# Designing a minibinder against phosphoribosyl-ATP pyrophosphohydrolase

The target was phosphoribosyl-ATP pyrophosphohydrolase from Aminomonas paucivorans.

Target sequence: MTDGFRSLVEDFHQAMGLPVDGSLTDRGLQALRLGLLREELEELEEAVQAYQESPDPSRAGALLKELADLQYVVTGYAVTFGLPLEEAFLRVHESNLTKRDPQGRPTVREDGKVLKGSHYRPPHLDDLMEAGR

Starting binder sequence: GEEEYAERLEAVTKYYRETKKVLYYYLALLSRPGLSPEEREAMIRFIRENVEFLRREAAELKKSRSPRIREKAEKLEAKADNILEVLEMILAEQ

Modelled complex:
């Protein structure tokens, strides 16, 4: 079995002396991680624009690189604060699937937004934060 | 002229794109114990000097008659201001 994103990024943080298992109430650390997320999202936006202006394989590769960097930084937020993101992601995935009606179709509002149908079950993550952080 | 502002914007944008990786890395190291006093001071100085440099470049680029160049200069200044704010928050908690 290959290591997941969380394990790889945690290894990187430990190797580079970067924060692991920090407090969610650490305002400086939060500001740092949010800044990194904003920078990577901006890089992705620029790569998308560059590709749209002149499509080619090199620009497609640059776009893919920036998408991977964004995932890396999102995962790094979870490592930084000791969050169980992998389990949370799975629960969000299962919850999203319940947005379909009984026949498997999404319920869609007139503006195109996917609506929560009568069978929708929201994600419940509170126990993940209570279990020995 | 305006061509010179465009070239200057391109240069400082490239500089920032590469240098921000070191800036954010130093911020992360400063948020933890383990740096010697000399290392800590050098990293703080590097961050402050780069923030000042970016702010000076942004101020000059804001003189451009091009709305596009001025908008990018304002964004660059905001990025420098945010890095300084993160640094001050980190230092205040220590």
């Amino acid at each position: 079995m290959t290591d997941g994103f969380r394990s790889l990024v945690e290894d990187f943080h430990q190797a580079m002396g970067l924060p692991v298992d920090g407090s969610l109430t650490d305002r400086g650390l939060q500001a740092l991680r949010l800044g990194l997320l904003r920078e990577e999202l901006e890089e992705l936006e620029e790569a998308v624009q560059a590709y749209q202006e002149s499509p080619d394989p090199s620009r497609a590769g640059a776009l893919l690189k920036e998408l991977a960097d964004l995932q890396y930084v999102v995962t790094g937020y979870a490592v930084t604060f000791g969050l169980p993101l992998e389990e949370a992601f799975l629960r969000v995935h299962e919850s999203n699937l319940t947005k379909r009606d009984p026949q498997g179709r999404p319920t869609v509002r007139e503006d195109g937004k996917v609506l929560k149908g009568s069978h929708y079950r929201p994600p419940h993550l509170d126990d993940l934060m209570e279990a020995g952080r | 002229g305006e061509e010179e502002y465009a070239e200057r914007l391109e240069a400082v944008t490239k500089y920032y794109r590469e240098t921000k990786k070191v800036l954010y890395y130093y911020l992360a190291l400063l948020s933890r114990p383990g740096l010697s006093p000399e290392e800590r001071e050098a990293m703080i100085r590097f961050i402050r000097e780069n923030v000042e440099f970016l702010r000076r470049e942004a101020a000059e680029l804001k003189k451009s008659r091009s709305p596009r160049i001025r908008e990018k200069a304002e964004k660059l200044e905001a990025k420098a201001d945010n890095i300084l704010e993160v640094l001050e928050m980190i230092l205040a908690e220590q």

Every structure and every effect described here came from computational prediction, and none was measured.

## 1. Positions 16 and 20

The first variant had arginine in place of the binder's Tyr16 and glutamine in place of Lys20. Modelling suggested poorer binding to the target.

In the parent sequence, both residues lay on helix 1 and packed against the target's Glu39. Tyr16 also hydrogen-bonded to it, while Lys20 formed salt bridges with the target's Glu39 and Glu43. Neutral glutamine cannot form such ion pairs, and arginine lacks tyrosine's rigid ring. The variant could not be placed reliably on the target, and either substitution might have been responsible. The parent sequence was kept.

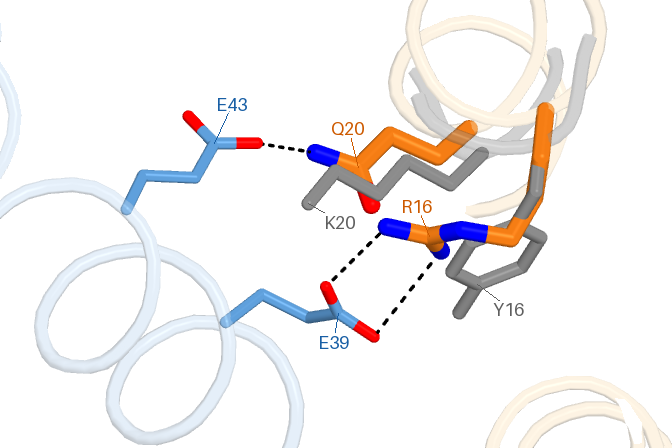
Arginine in place of Tyr16 and glutamine in place of Lys20 near the target's Glu39 and Glu43, with old side chains gray, new ones orange and target residues blue. Each close-up shows one of several predicted models, with close polar atoms joined by dashes; the discussion ignores those that don't recur across predictions.

## 2. Positions 28 and 31

Leucine in place of Ala28, with proline in place of Ser31, was predicted to be a roughly neutral change.

Near the end of binder helix 1, Ala28 had only grazed the target's Leu18, Pro19 and Leu32. The larger leucine packed against both target leucines, whereas proline gave up serine's marginal contacts. Neighbouring contacts also shifted: the binder's Tyr24 gained packing on target Leu32, but its Tyr25 and Arg32 lost theirs on target Leu18. Gains and losses may have cancelled, and the parent sequence remained.

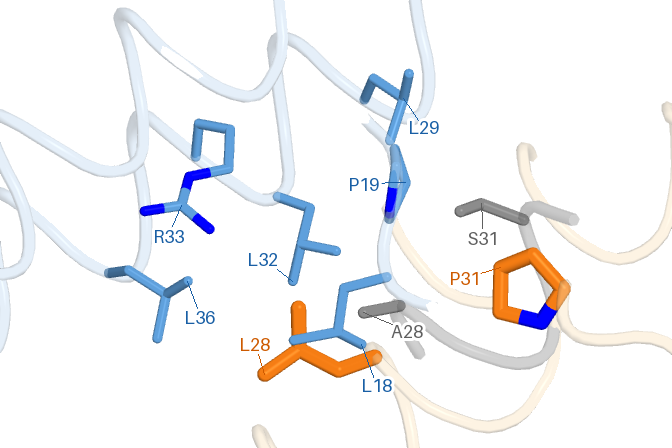
Leucine in place of Ala28 and proline in place of Ser31, with target residues including Leu18, Pro19 and Leu32.

## 3. Position 16

When leucine alone was introduced in place of Tyr16, the model predicted looser binding.

Leucine is hydrophobic but shorter than tyrosine, and it has no group that could hydrogen-bond to the target's Glu39. No dependable binding arrangement emerged. Since the binder's Lys20 was untouched, replacing the tyrosine was enough to weaken the prediction. The substitution was discarded.

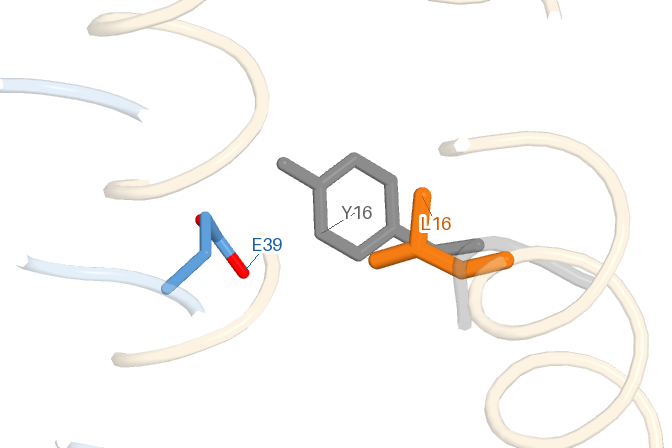
Leucine in place of Tyr16 beside the target's Glu39.

## 4. Positions 82 and 89

For valine in place of Asn82 and leucine in place of Met89, the calculation suggested essentially unchanged binding.

Both positions lay on binder helix 3 and had made only glancing contacts, Asn82 with the target's Gly35 and Met89 with its Arg27, Gly28 and Ala31. Valine found no lasting partner, while leucine packed on target Arg27. A few helix 1 contacts disappeared, including that of the binder's Leu27 with target Leu32. Greater hydrophobicity at these margins brought no evident benefit, and neither substitution was kept.

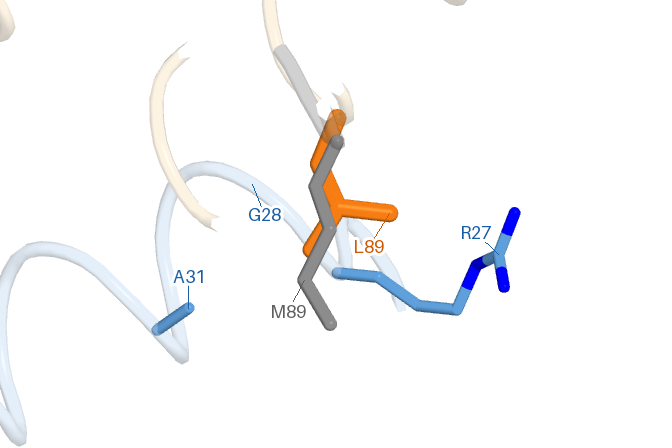
Leucine in place of Met89 near the target's Arg27, Gly28 and Ala31.

## 5. Position 28

Tyrosine in place of Ala28 gave what was expected to be a worse binder.

The alanine had sat at the edge of contact with the target's Leu18, Pro19 and Leu32, and leucine had been accommodated there in variant 2. With tyrosine, the placement of the binder became uncertain. The long, rigid side chain may have been too bulky for this space. The parent sequence was retained.

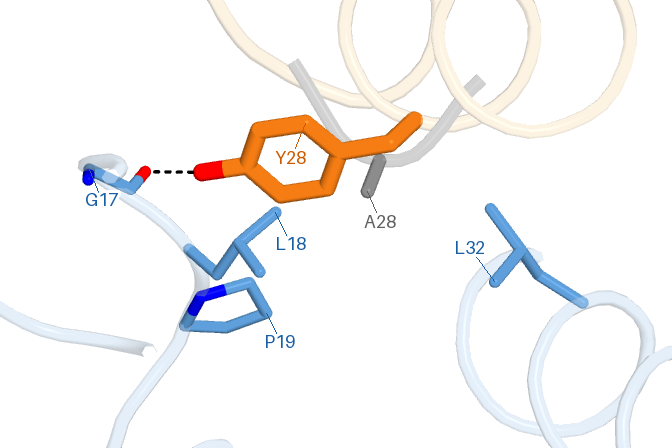
Tyrosine in place of Ala28 among the target's Gly17, Leu18, Pro19 and Leu32.

## 6. Position 16

Introducing phenylalanine in place of Tyr16 led to a prediction of looser binding.

This substitution preserved the aromatic ring and removed only the hydroxyl, yet the model could not settle on a complex. Together with the leucine result, it implied that hydrophobic packing on the target's Glu39 was insufficient and that the hydrogen bond to the carboxylate mattered. Tyrosine stayed.

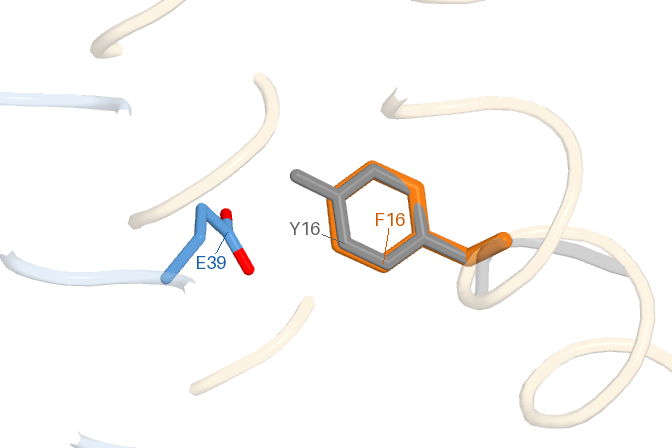
Phenylalanine in place of Tyr16 beside the target's Glu39, with the variant superimposed on the earlier design's pose.

## 7. Position 32

Evaluating glutamine in place of the binder's Arg32 suggested better binding.

From the loop after helix 1, the arginine had hydrogen-bonded to the backbone of target Gly17 and packed on target Leu18 and Pro19. Glutamine kept the proline contact without the hydrogen bond. Elsewhere, the binder's Met89 came to pack on target Gly28. A shorter, uncharged residue may have let the binder seat differently, although the contacts did not clearly explain the gain. This variant became the parent sequence.

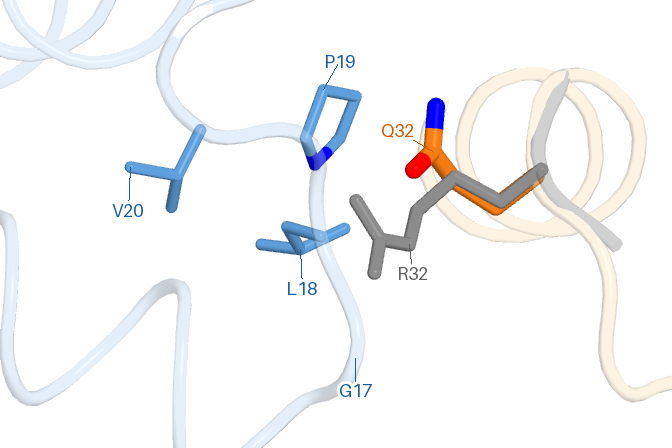
Glutamine in place of Arg32 beside the target's Gly17, Leu18, Pro19 and Val20.

## 8. Positions 16 and 89

Leucine in place of Tyr16, combined with glutamate in place of Met89, was predicted to make a far worse binder.

The leucine again removed the hydroxyl that had bonded to target Glu39. The glutamate put a charge where methionine had packed on target Gly28, which has no side chain to compensate it. No reliable complex was obtained. Leucine had already been unfavourable alone, but in an earlier parent sequence, so the glutamate's share remained uncertain. Both were rejected.

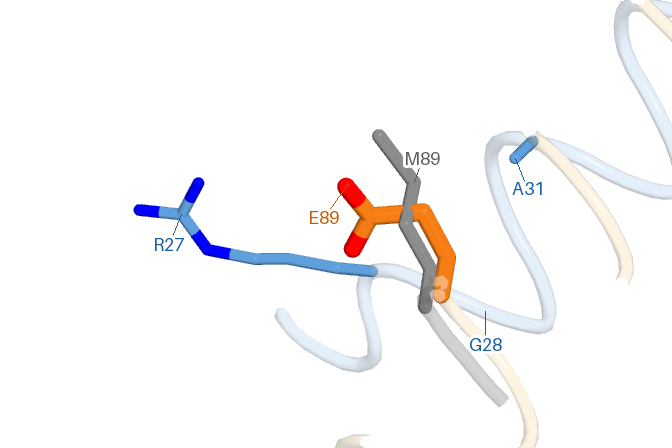
Glutamate in place of Met89 near the target's Arg27, Gly28 and Ala31.

## 9. Position 79

With histidine in place of Lys79, the computed outcome was much looser binding.

The lysine had reached from binder helix 3 to form salt bridges with the target's Glu39 and Glu42. Histidine is shorter and mostly uncharged at neutral pH, making it a poor partner for these carboxylates. The variant had no well-defined position on the target, which suggested that the salt bridges helped anchor the binder. Lysine was kept.

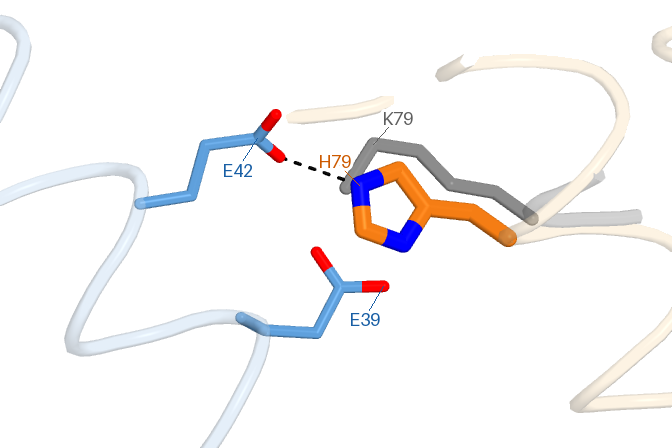
Histidine in place of Lys79 near the target's Glu39 and Glu42.

## 10. Positions 16 and 86

Modelling leucine in place of Tyr16 and isoleucine in place of Val86 suggested poorer binding.

Here the contacts could be examined, and the binder's Leu16 made no consistent contact with the target. On helix 3, isoleucine packed against target Ala31 and Leu32, just as valine had. The lost interaction with target Glu39 was therefore the likelier cause, in keeping with variant 3. The parent sequence did not change.

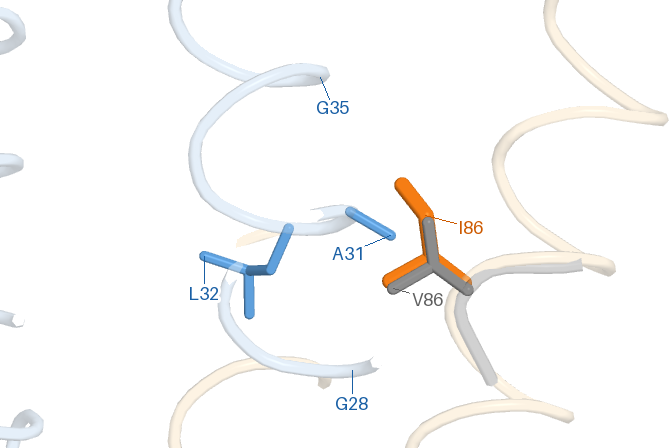
Isoleucine in place of Val86 near the target's Gly28, Ala31, Leu32 and Gly35.

## 11. Positions 86 and 90

Isoleucine in place of Val86, together with phenylalanine in place of Ile90, produced what the model judged a better binder.

The binder's Ile86 maintained the packing on target Ala31 and Leu32. One helical turn along, Ile90 had reached only target Gly28, whereas phenylalanine also covered target Leu29 and Leu32. A glycine leaves a shallow hollow on a helix, and a flat ring can lie over it while touching neighbouring side chains. This plausibly explained the gain, though phenylalanine was not tested alone. Both substitutions entered the parent sequence.

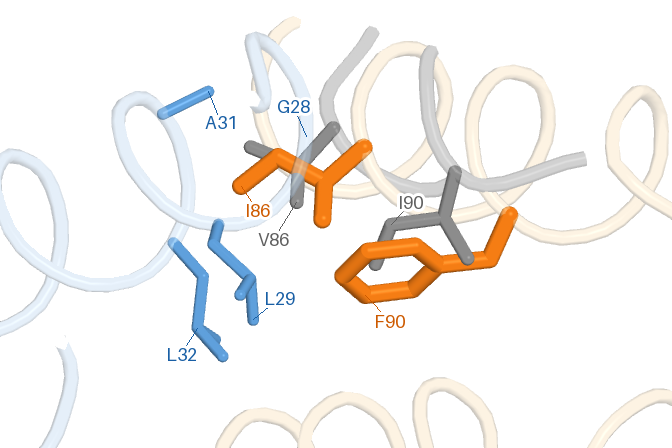
Isoleucine in place of Val86 and phenylalanine in place of Ile90 against the target's Gly28, Leu29, Ala31 and Leu32.

## 12. Positions 24 and 32

When phenylalanine was introduced in place of Tyr24 and valine in place of Gln32, predicted binding became much looser.

On binder helix 1, phenylalanine kept tyrosine's packing against target Gly35, Leu36 and Glu39 and added target Leu32. In the loop, valine still touched target Pro19 but lost the contact with Leu18 that glutamine made in the current parent sequence. These modest differences did not account for so large a decline. Both substitutions removed polar groups, but neither could be singled out, and both were dropped.

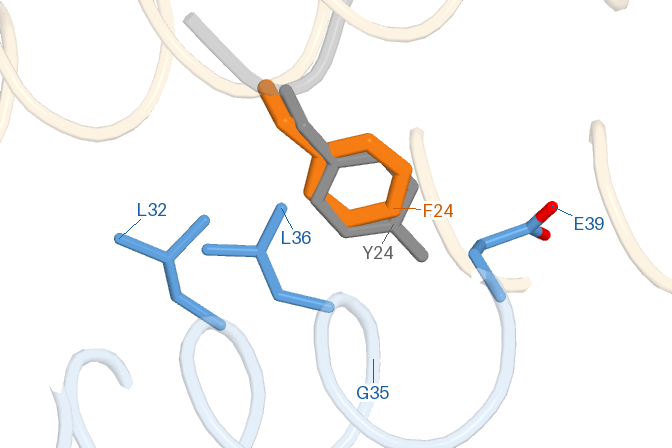
Phenylalanine in place of Tyr24 against the target's Leu32, Gly35, Leu36 and Glu39.

## 13. Positions 28 and 90

For glutamate in place of Ala28 and leucine in place of Phe90, the calculation indicated poorer binding.

The glutamate packed on target Leu18 and Leu32 and formed a salt bridge with target Arg33. The leucine reached only target Gly28, giving up the ring's contacts with Leu29 and Leu32. That loss may have outweighed the new salt bridge, or placing a carboxylate between leucines may itself have been costly. The parent sequence was kept.

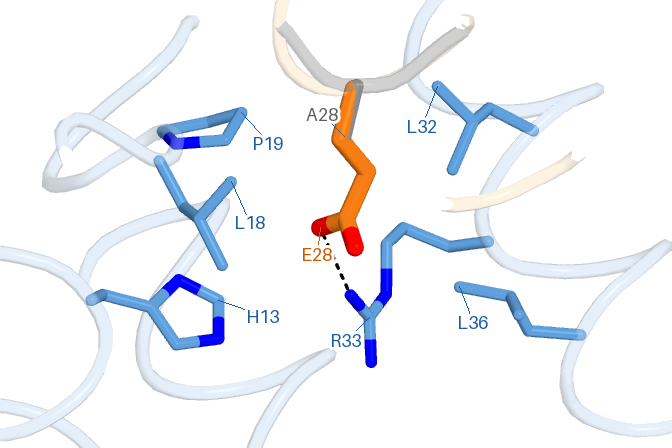
Glutamate in place of Ala28, with target residues including Leu18, Leu32 and Arg33.

## 14. Positions 29 and 32

Aspartate in place of the binder's Leu29 and arginine in place of Gln32 were expected to yield a far worse binder.

Leu29, on helix 1, had lightly touched target Met16, Gly17 and Leu18, and aspartate brought a charge to this largely nonpolar patch. The restored arginine merely brushed target Gly17, without glutamine's packing on Leu18 and Pro19. The binder's Tyr25 moved from target Met16 to Phe12, and its Lys21 gained a salt bridge with target Asp69. Arginine had already fared worse than glutamine, and aspartate may have compounded the loss. Neither was adopted.

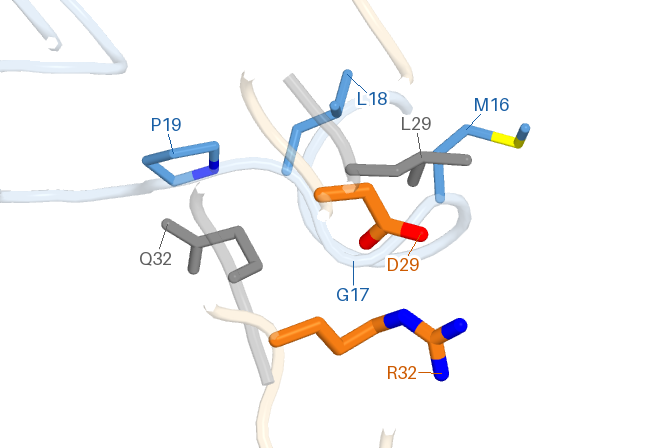
Aspartate in place of Leu29 and arginine in place of Gln32 beside the target's Met16, Gly17, Leu18 and Pro19.

## 15. Positions 17 and 93

With lysine in place of Arg17 and glycine in place of Glu93, predicted binding held roughly steady.

From binder helix 1, arginine had formed salt bridges with target Glu43, Glu46 and Glu66, of which lysine retained only Glu46. At the end of helix 3, glycine removed a negative charge lying close to target Asp26. Relief of that repulsion may have offset the lost salt bridges, or both effects may have been small. The parent sequence remained.

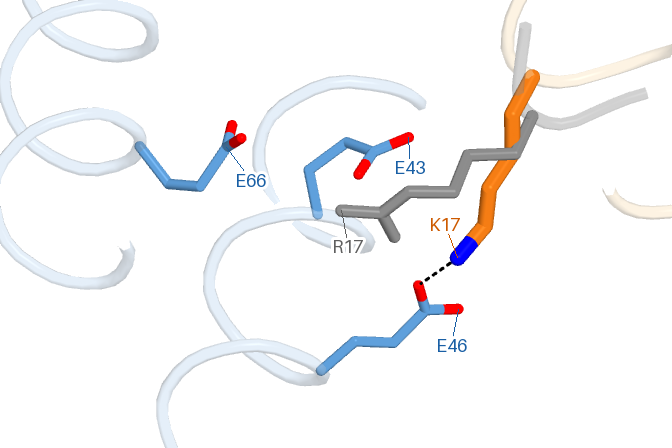
Lysine in place of Arg17 near the target's Glu43, Glu46 and Glu66.

## 16. Positions 26 and 84

Assessing phenylalanine in place of Tyr26 and glutamate in place of Leu84 suggested better binding.

Neither position, on binder helices 1 and 3 respectively, made persistent contact with the target before or after substitution. Interface contacts thus offered no explanation, although an indirect effect on the arrangement of the binder's helices was possible. Both substitutions were carried forward.

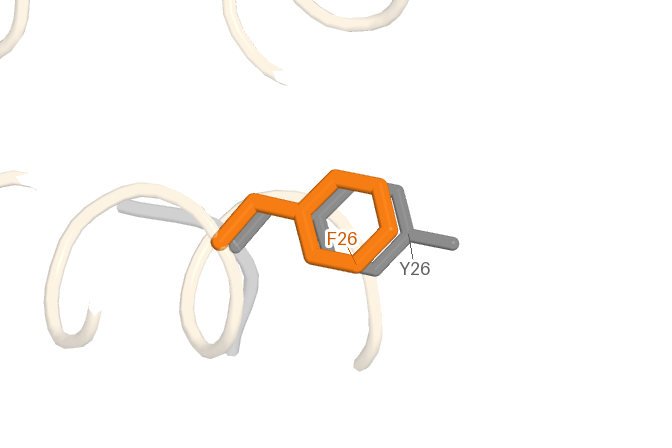
Phenylalanine in place of Tyr26, with no target residue close enough to be drawn.

## The resulting design

Variant 16 was the best design overall, with a confidently modelled interface and much better predicted binding than the starting sequence. It carried Phe26, Gln32, Glu84, Ile86 and Phe90 as its substitutions.

Final binder sequence: GEEEYAERLEAVTKYYRETKKVLYYFLALLSQPGLSPEEREAMIRFIRENVEFLRREAAELKKSRSPRIREKAEKLEAKADNIEEILEMFLAEQ

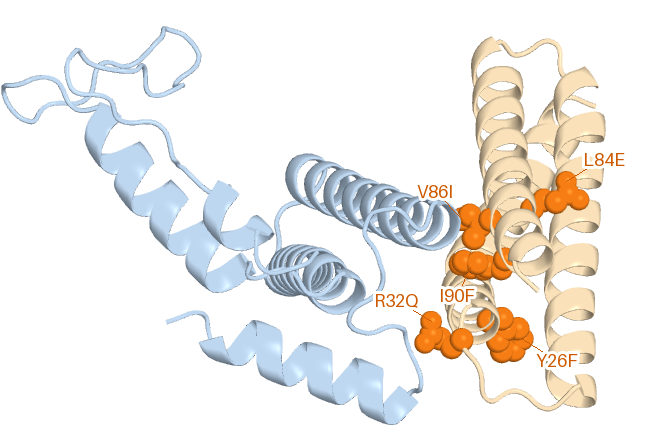
The final complex, with the target pale blue, the binder pale orange and the side chains that differ from the start shown as orange spheres.

## What the predictions favoured for this target

The target's acidic stretch, Glu39, Glu42, Glu43 and Glu46, called for hydrogen-bond donors and long cationic side chains. The clearest evidence supported the binder's Tyr16, including its hydroxyl, and Lys79. Binder Lys20 and Arg17 supplied further salt bridges, although lysine at 17 was tolerated alongside glycine at 93.

The surface from target Gly28 to Leu36 suited hydrophobic packing, provided by the binder's Tyr24, Leu27, Ile86, Met89 and Phe90. Phenylalanine covered more of it from position 90 than isoleucine or leucine did. Around target Met16, Leu18 and Pro19, the best design used Tyr25 and a small residue at 28, and the predictions preferred glutamine to arginine at 32.

The predictions argued against replacing the binder's Tyr16, putting histidine at 79 or putting tyrosine at 28. Acidic residues at binder positions 28, 29 and 89, and Phe24 paired with Val32, also warranted caution, although each appeared only in a double substitution.